A lone histidine interrupts a run of greasy side chains on a helix near the tail of our target, Hypoxic response protein 1 from an unclassified Syntrophus.

Here is the target: MLIVNARDMLKAKGYSDIFSISPDDSAYSALQLALEKNVMALTVVENNELVGIVTERDYSRKITLAGRDPNATKVREIMTAPVMSVNVSSTAAECLAVMSNNNIRHLPVFDGDKMVGIISIGNVVKATLSEHEDLIKHLNDYIQGTYV

And here is the starting design, a 65-residue helical minibinder: PEEIFRRLAEELYELFNVIERHFGDPSDRLRRLADEFMDQFERNPSNFRDLIREFQEILDELFPD

Backbone model:
């Protein structure tokens, strides 16, 4: 069984640009950027410092269902802060625990001081299943009478 | 091999619980699959491949990434 870490998860999903928005931008601008870039989460950066994460879930819960005007609501009002993050060496199990314990679905991943990506709970769940992939293969081969 | 199947089923059952806690289980699909995993382990462990494939399909629907 191979242990999958955050670096492995980023490689598996394909590294992509990290997109940022200001806490003083409108919630509408955040949704527009997320849709334009086809991402589920944006980092919120102020003075070159990561201060929050804003997600489509935040928008749905805190704007749409709350009946708020997205043009009149600032990102800082709906973002998740303070930011929980992990290192590239953090395991899938560690990432899942952080997400579960804090009821969050996205984690920025750092390599030292540099943010290198964002992983989602979907990435982590799929990685957790993949850690048993060799065992699953061996069990399947055993059941079918095949040995490799 | 029987102990290995049990450990795998238990670990997957725990994963189902985490997913349900975060996302719910609107059609009881995850709970039914988890129950079927445990039933098939005791009755016919040779079907585990089909059950794992079904689990992977549900994950792809929930997390299309």
């Amino acid at each position: 069984m191979l242990i999958v870490n955050a670096r492995d998860m980023l490689k598996a999903k394909g590294y992509s640009d990290i997109f940022s928005i200001s806490p003083d931008d409108s919630a509408y601008s955040a949704l527009q950027l997320a849709l334009e870039k086809n991402v589920m989460a944006l980092t919120v950066v102020e003075n070159n410092e990561l201060v929050g994460i804003v997600t489509e879930r935040d928008y749905s819960r805190k704007i749409t269902l709350a009946g708020r005007d997205p043009n009149a609501t600032k990102v800082r009002e709906i973002m998740t802060a303070p930011v929980m993050s992990v290192n590239v060496s953090s395991t899938a199990a560690e990432c899942l625990a952080v997400m579960s314990n804090n009821n969050i679905r996205h984690l920025p991943v750092f390599d030292g001081d540099k943010m290198v990506g964002i992983i989602s709970i979907g990435n982590v769940v799929k990685a957790t299943l993949s850690e048993h992939e060799d065992l699953i293969k061996h069990l399947n081969d055993y059941i079918q009478g095949t040995y490799v | 091999p029987e102990e290995i199947f049990r450990r795998l089923a238990e670990e997957l059952y725990e994963l189902f619980n985490v997913i349900e806690r975060h996302f719910g289980d609107p059609s009881d699909r995850l709970r039914r699959l988890a129950d079927e995993f445990m039933d098939q382990f005791e009755r016919n462990p040779s079907n585990f491949r089909d059950l794992i494939r079904e689990f992977q399909e549900i994950l792809d629907e929930l997390f299309p990434d």

That histidine is the target's His132. Residues numbered above 65 belong to the target, and the rest to the binder unless I say otherwise. Every structure, and every gain or loss of binding, is computed rather than measured. Each candidate is built on the current lead and compared with it.

## Candidate 1

We begin with Gln56→Lys in the binder's third helix, where glutamine rests on Leu129. The mutation is predicted to leave affinity about the same. Lysine keeps that contact and forms a salt bridge with Glu133, to no evident benefit, so the starting design remains the current lead.

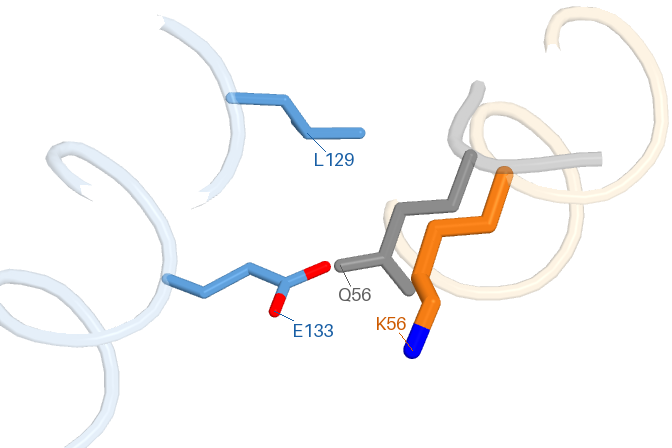
Gln56→Lys beside Leu129 and Glu133, with the old side chain gray, the new one orange and target residues blue. Dashes in these pictures mark polar contacts in a single prediction; the discussion ignores those that don't recur across predictions.

## Candidate 2

Leu8→Val shortens a first-helix side chain lying against His132 and Ile136. Against the current lead, predicted binding is equivalent, and we leave the mutation behind. Valine keeps both partners and adds Leu135, so a smaller hydrophobe seems sufficient.

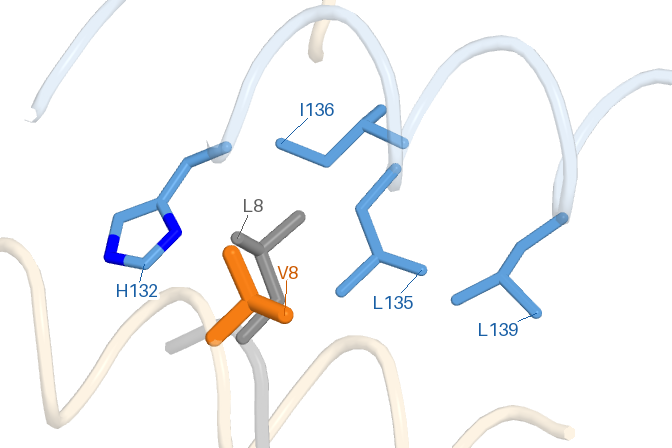
Leu8→Val with His132, Leu135, Ile136 and Leu139.

## Candidate 3

Next comes Phe5→Asp + Arg21→Ser + Phe63→Asn. Phe5 covers Leu139 and Ile143, and Arg21 grazes Ser100. Phe63, in the closing loop, lies on Gly122 and Val125 and makes a backbone hydrogen bond with Lys126.

With these mutations, the target is expected to find the binder a looser partner. No reliable pose emerges. Replacing aromatic rings with polar groups plausibly costs hydrophobic burial, though we cannot single out a culprit.

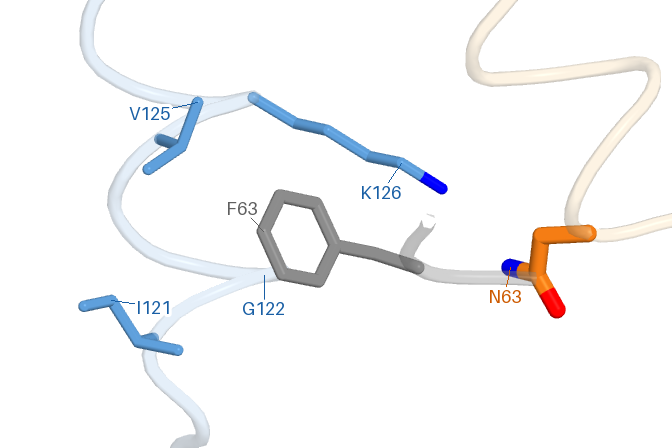
Phe63→Asn, laid onto the earlier design's pose, with Ile121, Gly122, Val125 and Lys126.

## Candidate 4

Here we evaluate Leu8→Val + Arg49→Leu, where Leu8 contacts His132 and Ile136, and Arg49, in the third helix, contacts Asn140. The result is modelled to bind about as tightly as the current lead, which stays. Valine now meets only Leu135, while leucine just brushes Ile136 and Asn140. Neither original side chain appears essential.

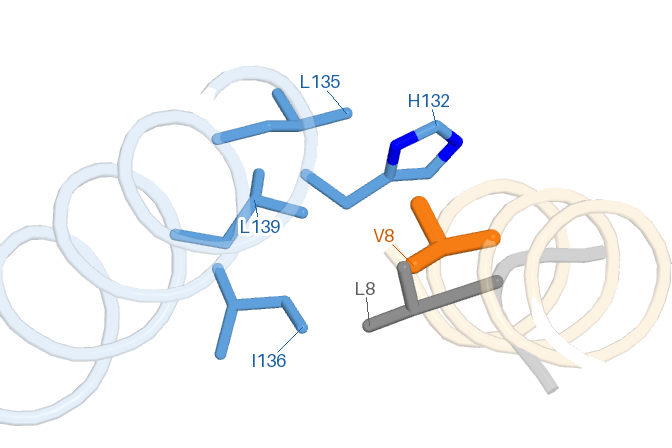
Leu8→Val with His132, Leu135, Ile136 and Leu139.

## Candidate 5

Glu11→Asp shortens a first-helix acid that leans on His132 and hydrogen-bonds to it. Should the binder carry it, predicted affinity holds steady, and we keep glutamate. Aspartate still touches the histidine but loses the hydrogen bond, suggesting that the bond contributes little.

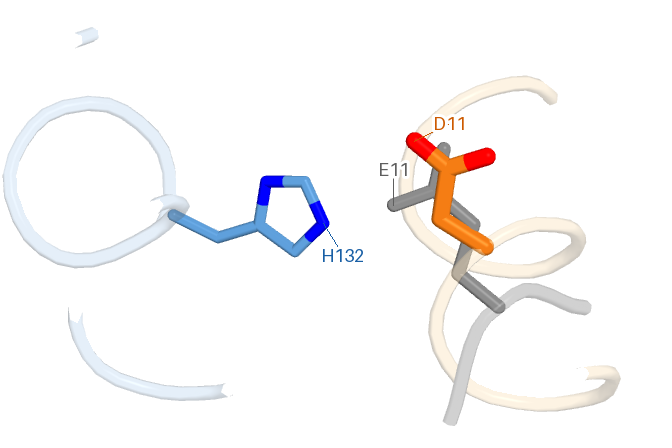
Glu11→Asp beside His132.

## Candidate 6

Now take Val18→Trp + Leu59→Met + Phe63→Ser. Val18 meets Leu96 from the first helix, Leu59 meets Val125 from the third, and Phe63 covers Gly122 and Val125. Together the mutations lower predicted affinity, and the complex cannot be modelled with confidence. Tryptophan may crowd the interface, or serine may leave it uncovered.

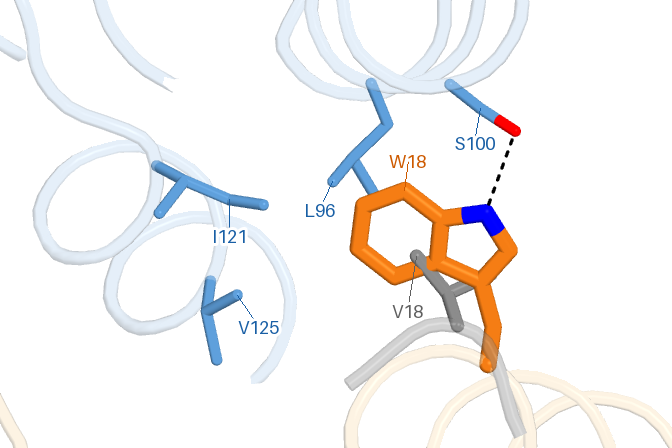
Val18→Trp with Leu96, Ser100, Ile121 and Val125.

## Candidate 7

In Pro1→Met + Leu59→Val, the binder's opening proline touches Tyr142, and Leu59 touches Val125. Versus the current lead, predicted binding is stronger, so we carry both forward.

Methionine adds Leu139, and valine nestles among Val125, Lys126 and Leu129. A flexible hydrophobe at the tip and a compact one in the helix may each fit better, but we cannot divide the credit.

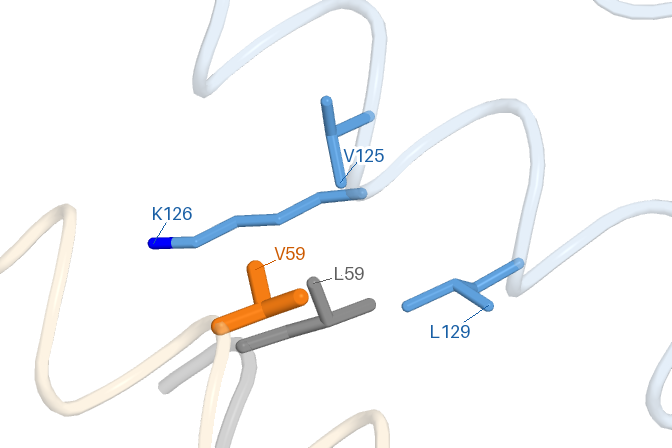
Leu59→Val with Val125, Lys126 and Leu129.

## Candidate 8

Phe5→Leu + Leu8→Ile + Leu15→Ile reworks the first helix. Phe5 contacts Leu139 and Ile143, Leu8 contacts His132 and Ile136, and Leu15 sits among Leu96, Val125, Thr128 and Leu129.

The target is expected to find this an essentially unchanged partner, so the current lead stands. Leu5 only skims Ile136, Ile8 adds Leu135, and Ile15 lets go of Leu96. This face apparently tolerates some reshuffling among hydrophobes.

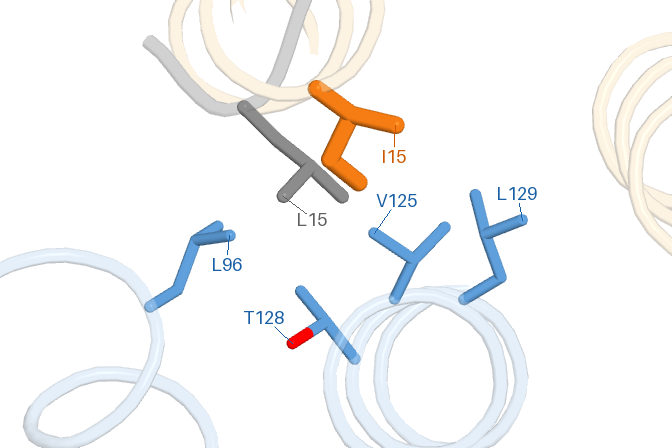
Leu15→Ile with Leu96, Val125, Thr128 and Leu129.

## Candidate 9

Our next mutation is Glu11→Gly, removing the side chain that hydrogen-bonds to His132. The result is a looser predicted binder than the current lead, with no dependable pose. Since aspartate gave up that bond harmlessly, the likelier trouble is glycine loosening the helix, or the absence of any side chain here.

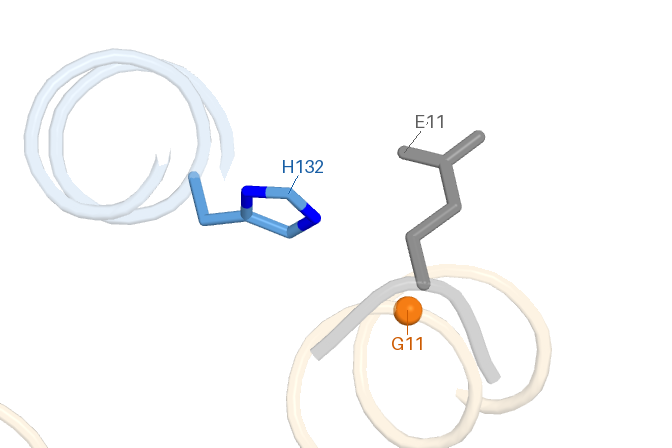
Glu11→Gly beside His132.

## Candidate 10

Consider Leu15→Phe + Arg49→Pro + Asp60→Pro. Leu15 occupies the patch around Leu96 and Val125, Arg49 touches Asn140, and Asp60, late in the third helix, now hardly reaches Lys126. With these mutations, predicted affinity rises sharply, and this becomes the current lead.

The binder shifts on the target. Phe15 lies against Leu96, Val125 and Thr128, Pro49 against Ile136, and Pro60 against Lys126 and Leu129, while Leu12 picks up Leu129. Prolines often disrupt helices, but these lie toward the ends, where their rings may offer useful nonpolar surface. The gain belongs to the set as a whole.

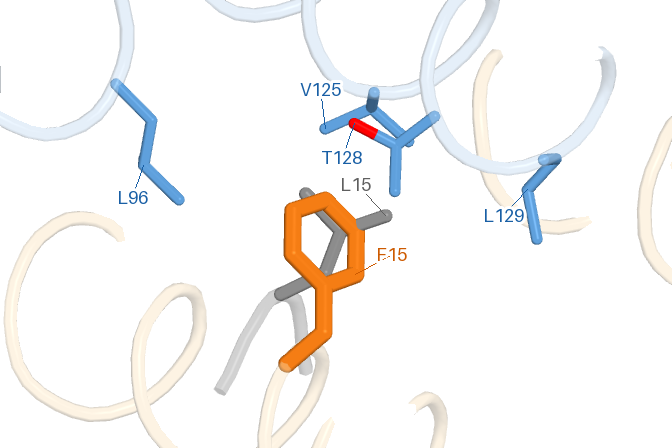
Leu15→Phe with Leu96, Val125, Thr128 and Leu129.

## Candidate 11

Phe55→Gly removes a third-helix ring that scarcely meets Leu129. The mutation decreases predicted affinity, and we drop it. Glycine is just as marginal a contact, but Leu12 loses Leu129 and Pro60 loses Lys126, even as Asp65 gains hydrogen bonds. The ring probably supports the binder's own fold.

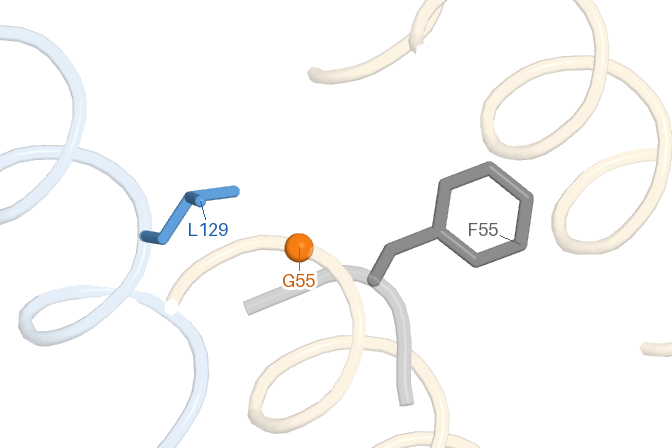
Phe55→Gly beside Leu129.

## Candidate 12

We return to Gln56→Lys, with glutamine now resting on Leu129 and hydrogen-bonding to Glu133. Compared with the current lead, predicted binding is stronger, and we adopt it.

Lysine again forms a salt bridge with Glu133, but now also lies along Lys126, Leu129 and Ser130. Neighbouring Glu57 pairs with Lys126. The shifted pose presumably lets a previously neutral mutation pay off.

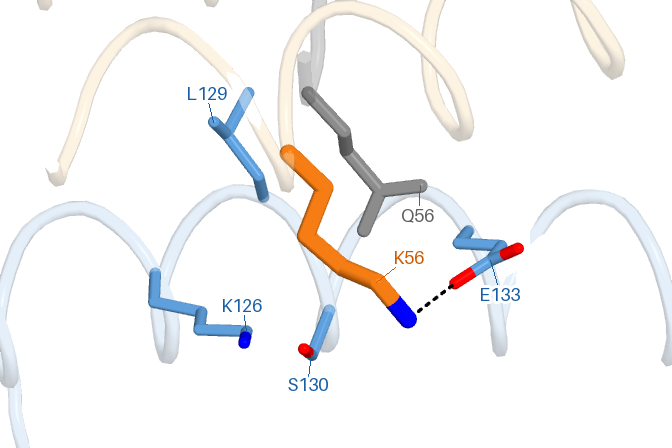
Gln56→Lys with Lys126, Leu129, Ser130 and Glu133.

## Candidate 13

Phe15→Leu + Phe23→Ile replaces two first-helix rings. Phe15 covers Leu96, Val125 and Thr128. Phe23 sits among Met99, Ser100, Arg105 and Ile121, with a backbone hydrogen bond to Arg105.

The target is expected to find this a far looser partner, and no convincing pose appears. Smaller side chains may underfill these patches, though either mutation could dominate.

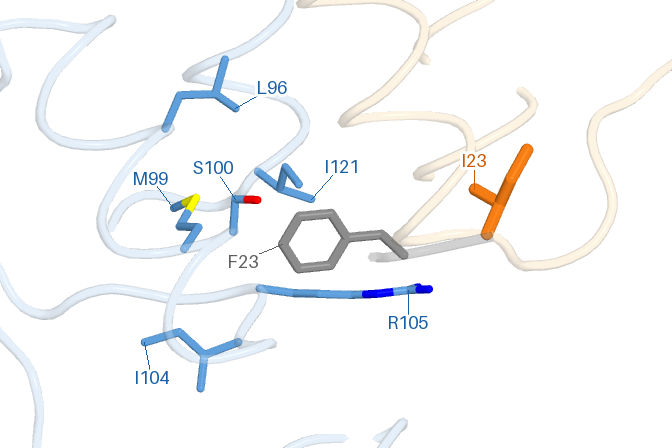
Phe23→Ile with Met99, Ser100, Arg105 and Ile121.

## Candidate 14

Now we test His22→Phe + Pro60→Asp + Phe63→Leu. His22, in the first helix, touches Ser100, Pro60 touches Val125 and Lys126, and Phe63 now rests on Ile121. The result is modelled to bind far more loosely than the current lead.

Phe22 reaches Met99, Ser100, Arg105 and Ile121, Asp60 makes a salt bridge with Lys126, and Leu63 keeps Ile121. Yet Phe23 loses Met99, and Leu12 and Phe16 lose Leu129. The new ring may be competing for its neighbour's place.

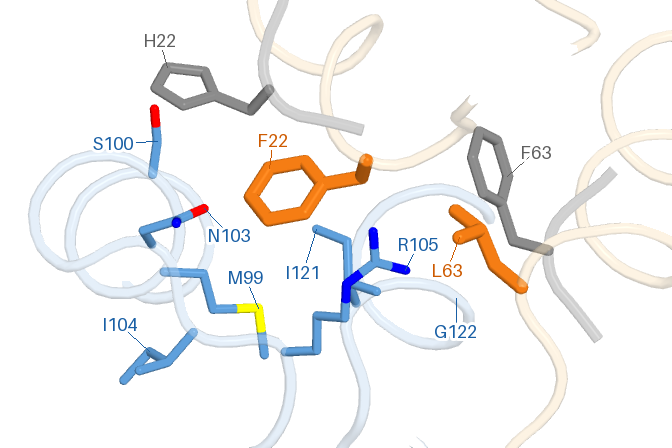
His22→Phe + Phe63→Leu, with the old binder laid onto the new pose, near Met99, Ser100, Arg105 and Ile121.

## Candidate 15

In Glu11→Gly + Val18→Ile + Phe63→Leu, Glu11 is only just touching His132, Val18 has no consistent partner, and Phe63 contacts Ile121. Should the binder carry these, predicted affinity falls steeply, and its placement becomes uncertain. Glycine was costly on its own earlier and may be again, but the other mutations could contribute.

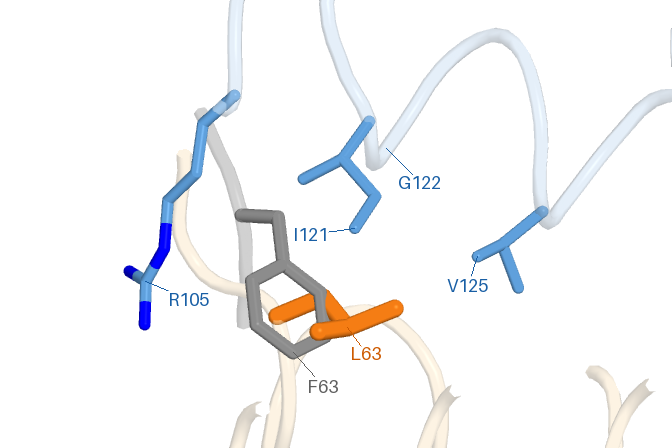
Phe63→Leu with Arg105, Ile121, Gly122 and Val125.

## Candidate 16

Ile52→Tyr + Lys56→Leu + Val59→Met runs along the third helix. Ile52 contacts His132, Glu133 and Ile136, Lys56 bridges to Glu133, and Val59 sits on Val125. The combination greatly decreases predicted affinity.

Tyrosine adds a hydrogen bond to the backbone of Leu129, and methionine also reaches that residue. However, leucine cannot form the salt bridge, and Leu8 loses His132 and Leu135. Extra bulk may be prying the first helix away.

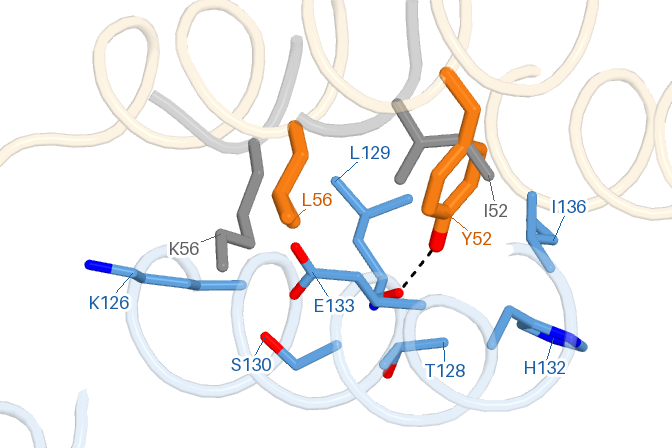
Ile52→Tyr + Lys56→Leu with Lys126, Leu129, His132, Glu133 and Ile136.

## Candidate 17

Next is Phe23→Ile + Ile52→Gln + Val59→Phe. Phe23 fills the patch by Met99 and Ile121, Ile52 lies by His132 and Ile136, and Val59 meets Val125. Against the current lead, predicted binding is far weaker, without a trustworthy pose. A lost ring, a polar group on a greasy surface and crowding at Val125 are all plausible causes.

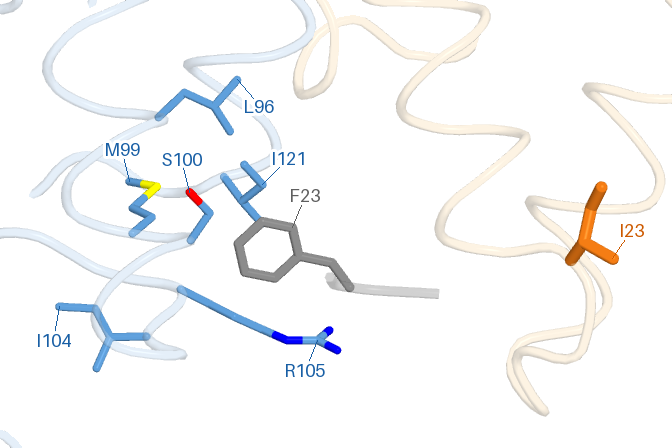
Phe23→Ile, laid onto the earlier design's pose, with Met99, Ser100, Arg105 and Ile121.

## Candidate 18

His22→Phe + Phe63→Leu changes the residues touching Ser100 and Ile121, this time retaining Pro60. The target is expected to find this a much looser partner.

The pose shifts, with Phe22 spreading over Met99, Ser100, Arg105 and Ile121, and Leu63 moving to Gly122. Again Leu12 and Phe16 lose Leu129. So this pair is costly even without Asp60, perhaps because it draws the binder off the central leucine.

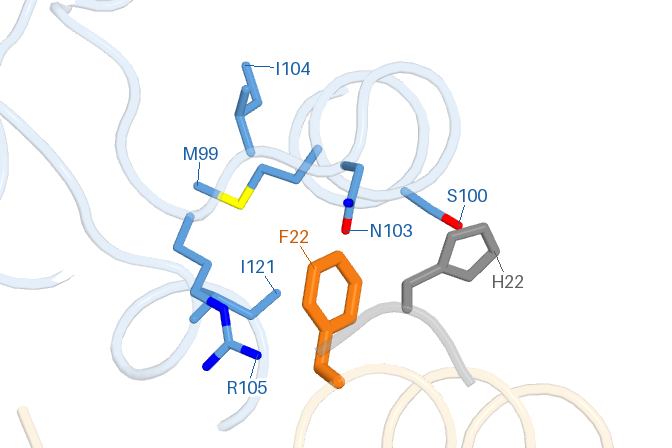
His22→Phe with Met99, Ser100, Arg105 and Ile121.

The best design overall is candidate 12, carrying Pro1→Met + Leu15→Phe + Arg49→Pro + Gln56→Lys + Leu59→Val + Asp60→Pro. It is predicted to bind far better than the starting design, through a confidently modelled interface.

Here is its sequence: MEEIFRRLAEELYEFFNVIERHFGDPSDRLRRLADEFMDQFERNPSNFPDLIREFKEIVPELFPD

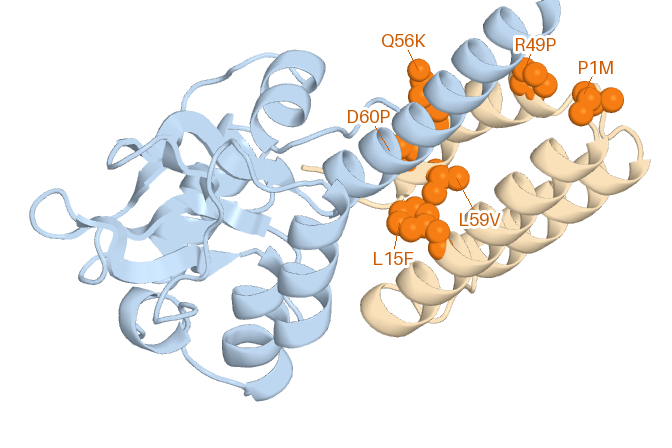
The whole final complex, with the target pale blue, the binder pale orange and side chains that differ from the start as orange spheres.

So what does this target want? The predictions favor hydrophobic cover along its helix from Ile121 to Ile136. From the binder's first helix, that means an aliphatic residue at position 8 by His132 and Ile136, Leu12 and Phe16 on Leu129, and aromatic rings at 15, by Leu96 and Val125, and at 23, by Met99 and Arg105. From the third, it means compact nonpolar residues: Pro49, Ile52, Val59 and Pro60. Phe63 covers Ile121. Several of these preferences rest on grouped mutations and remain tentative.

At the edges, the predictions favor complementary charges. Lys56 pairs with Glu133, at least in the final pose, Glu57 with Lys126, and Asp65 with the target's Lys13.

They argue against glycine at 11 or 55 and, less cleanly, against shrinking Phe23 or Phe63, placing phenylalanine at 22, or enlarging 52 and 59. Above all, they favor keeping the fold and the packing around Leu129 intact over winning a new contact elsewhere.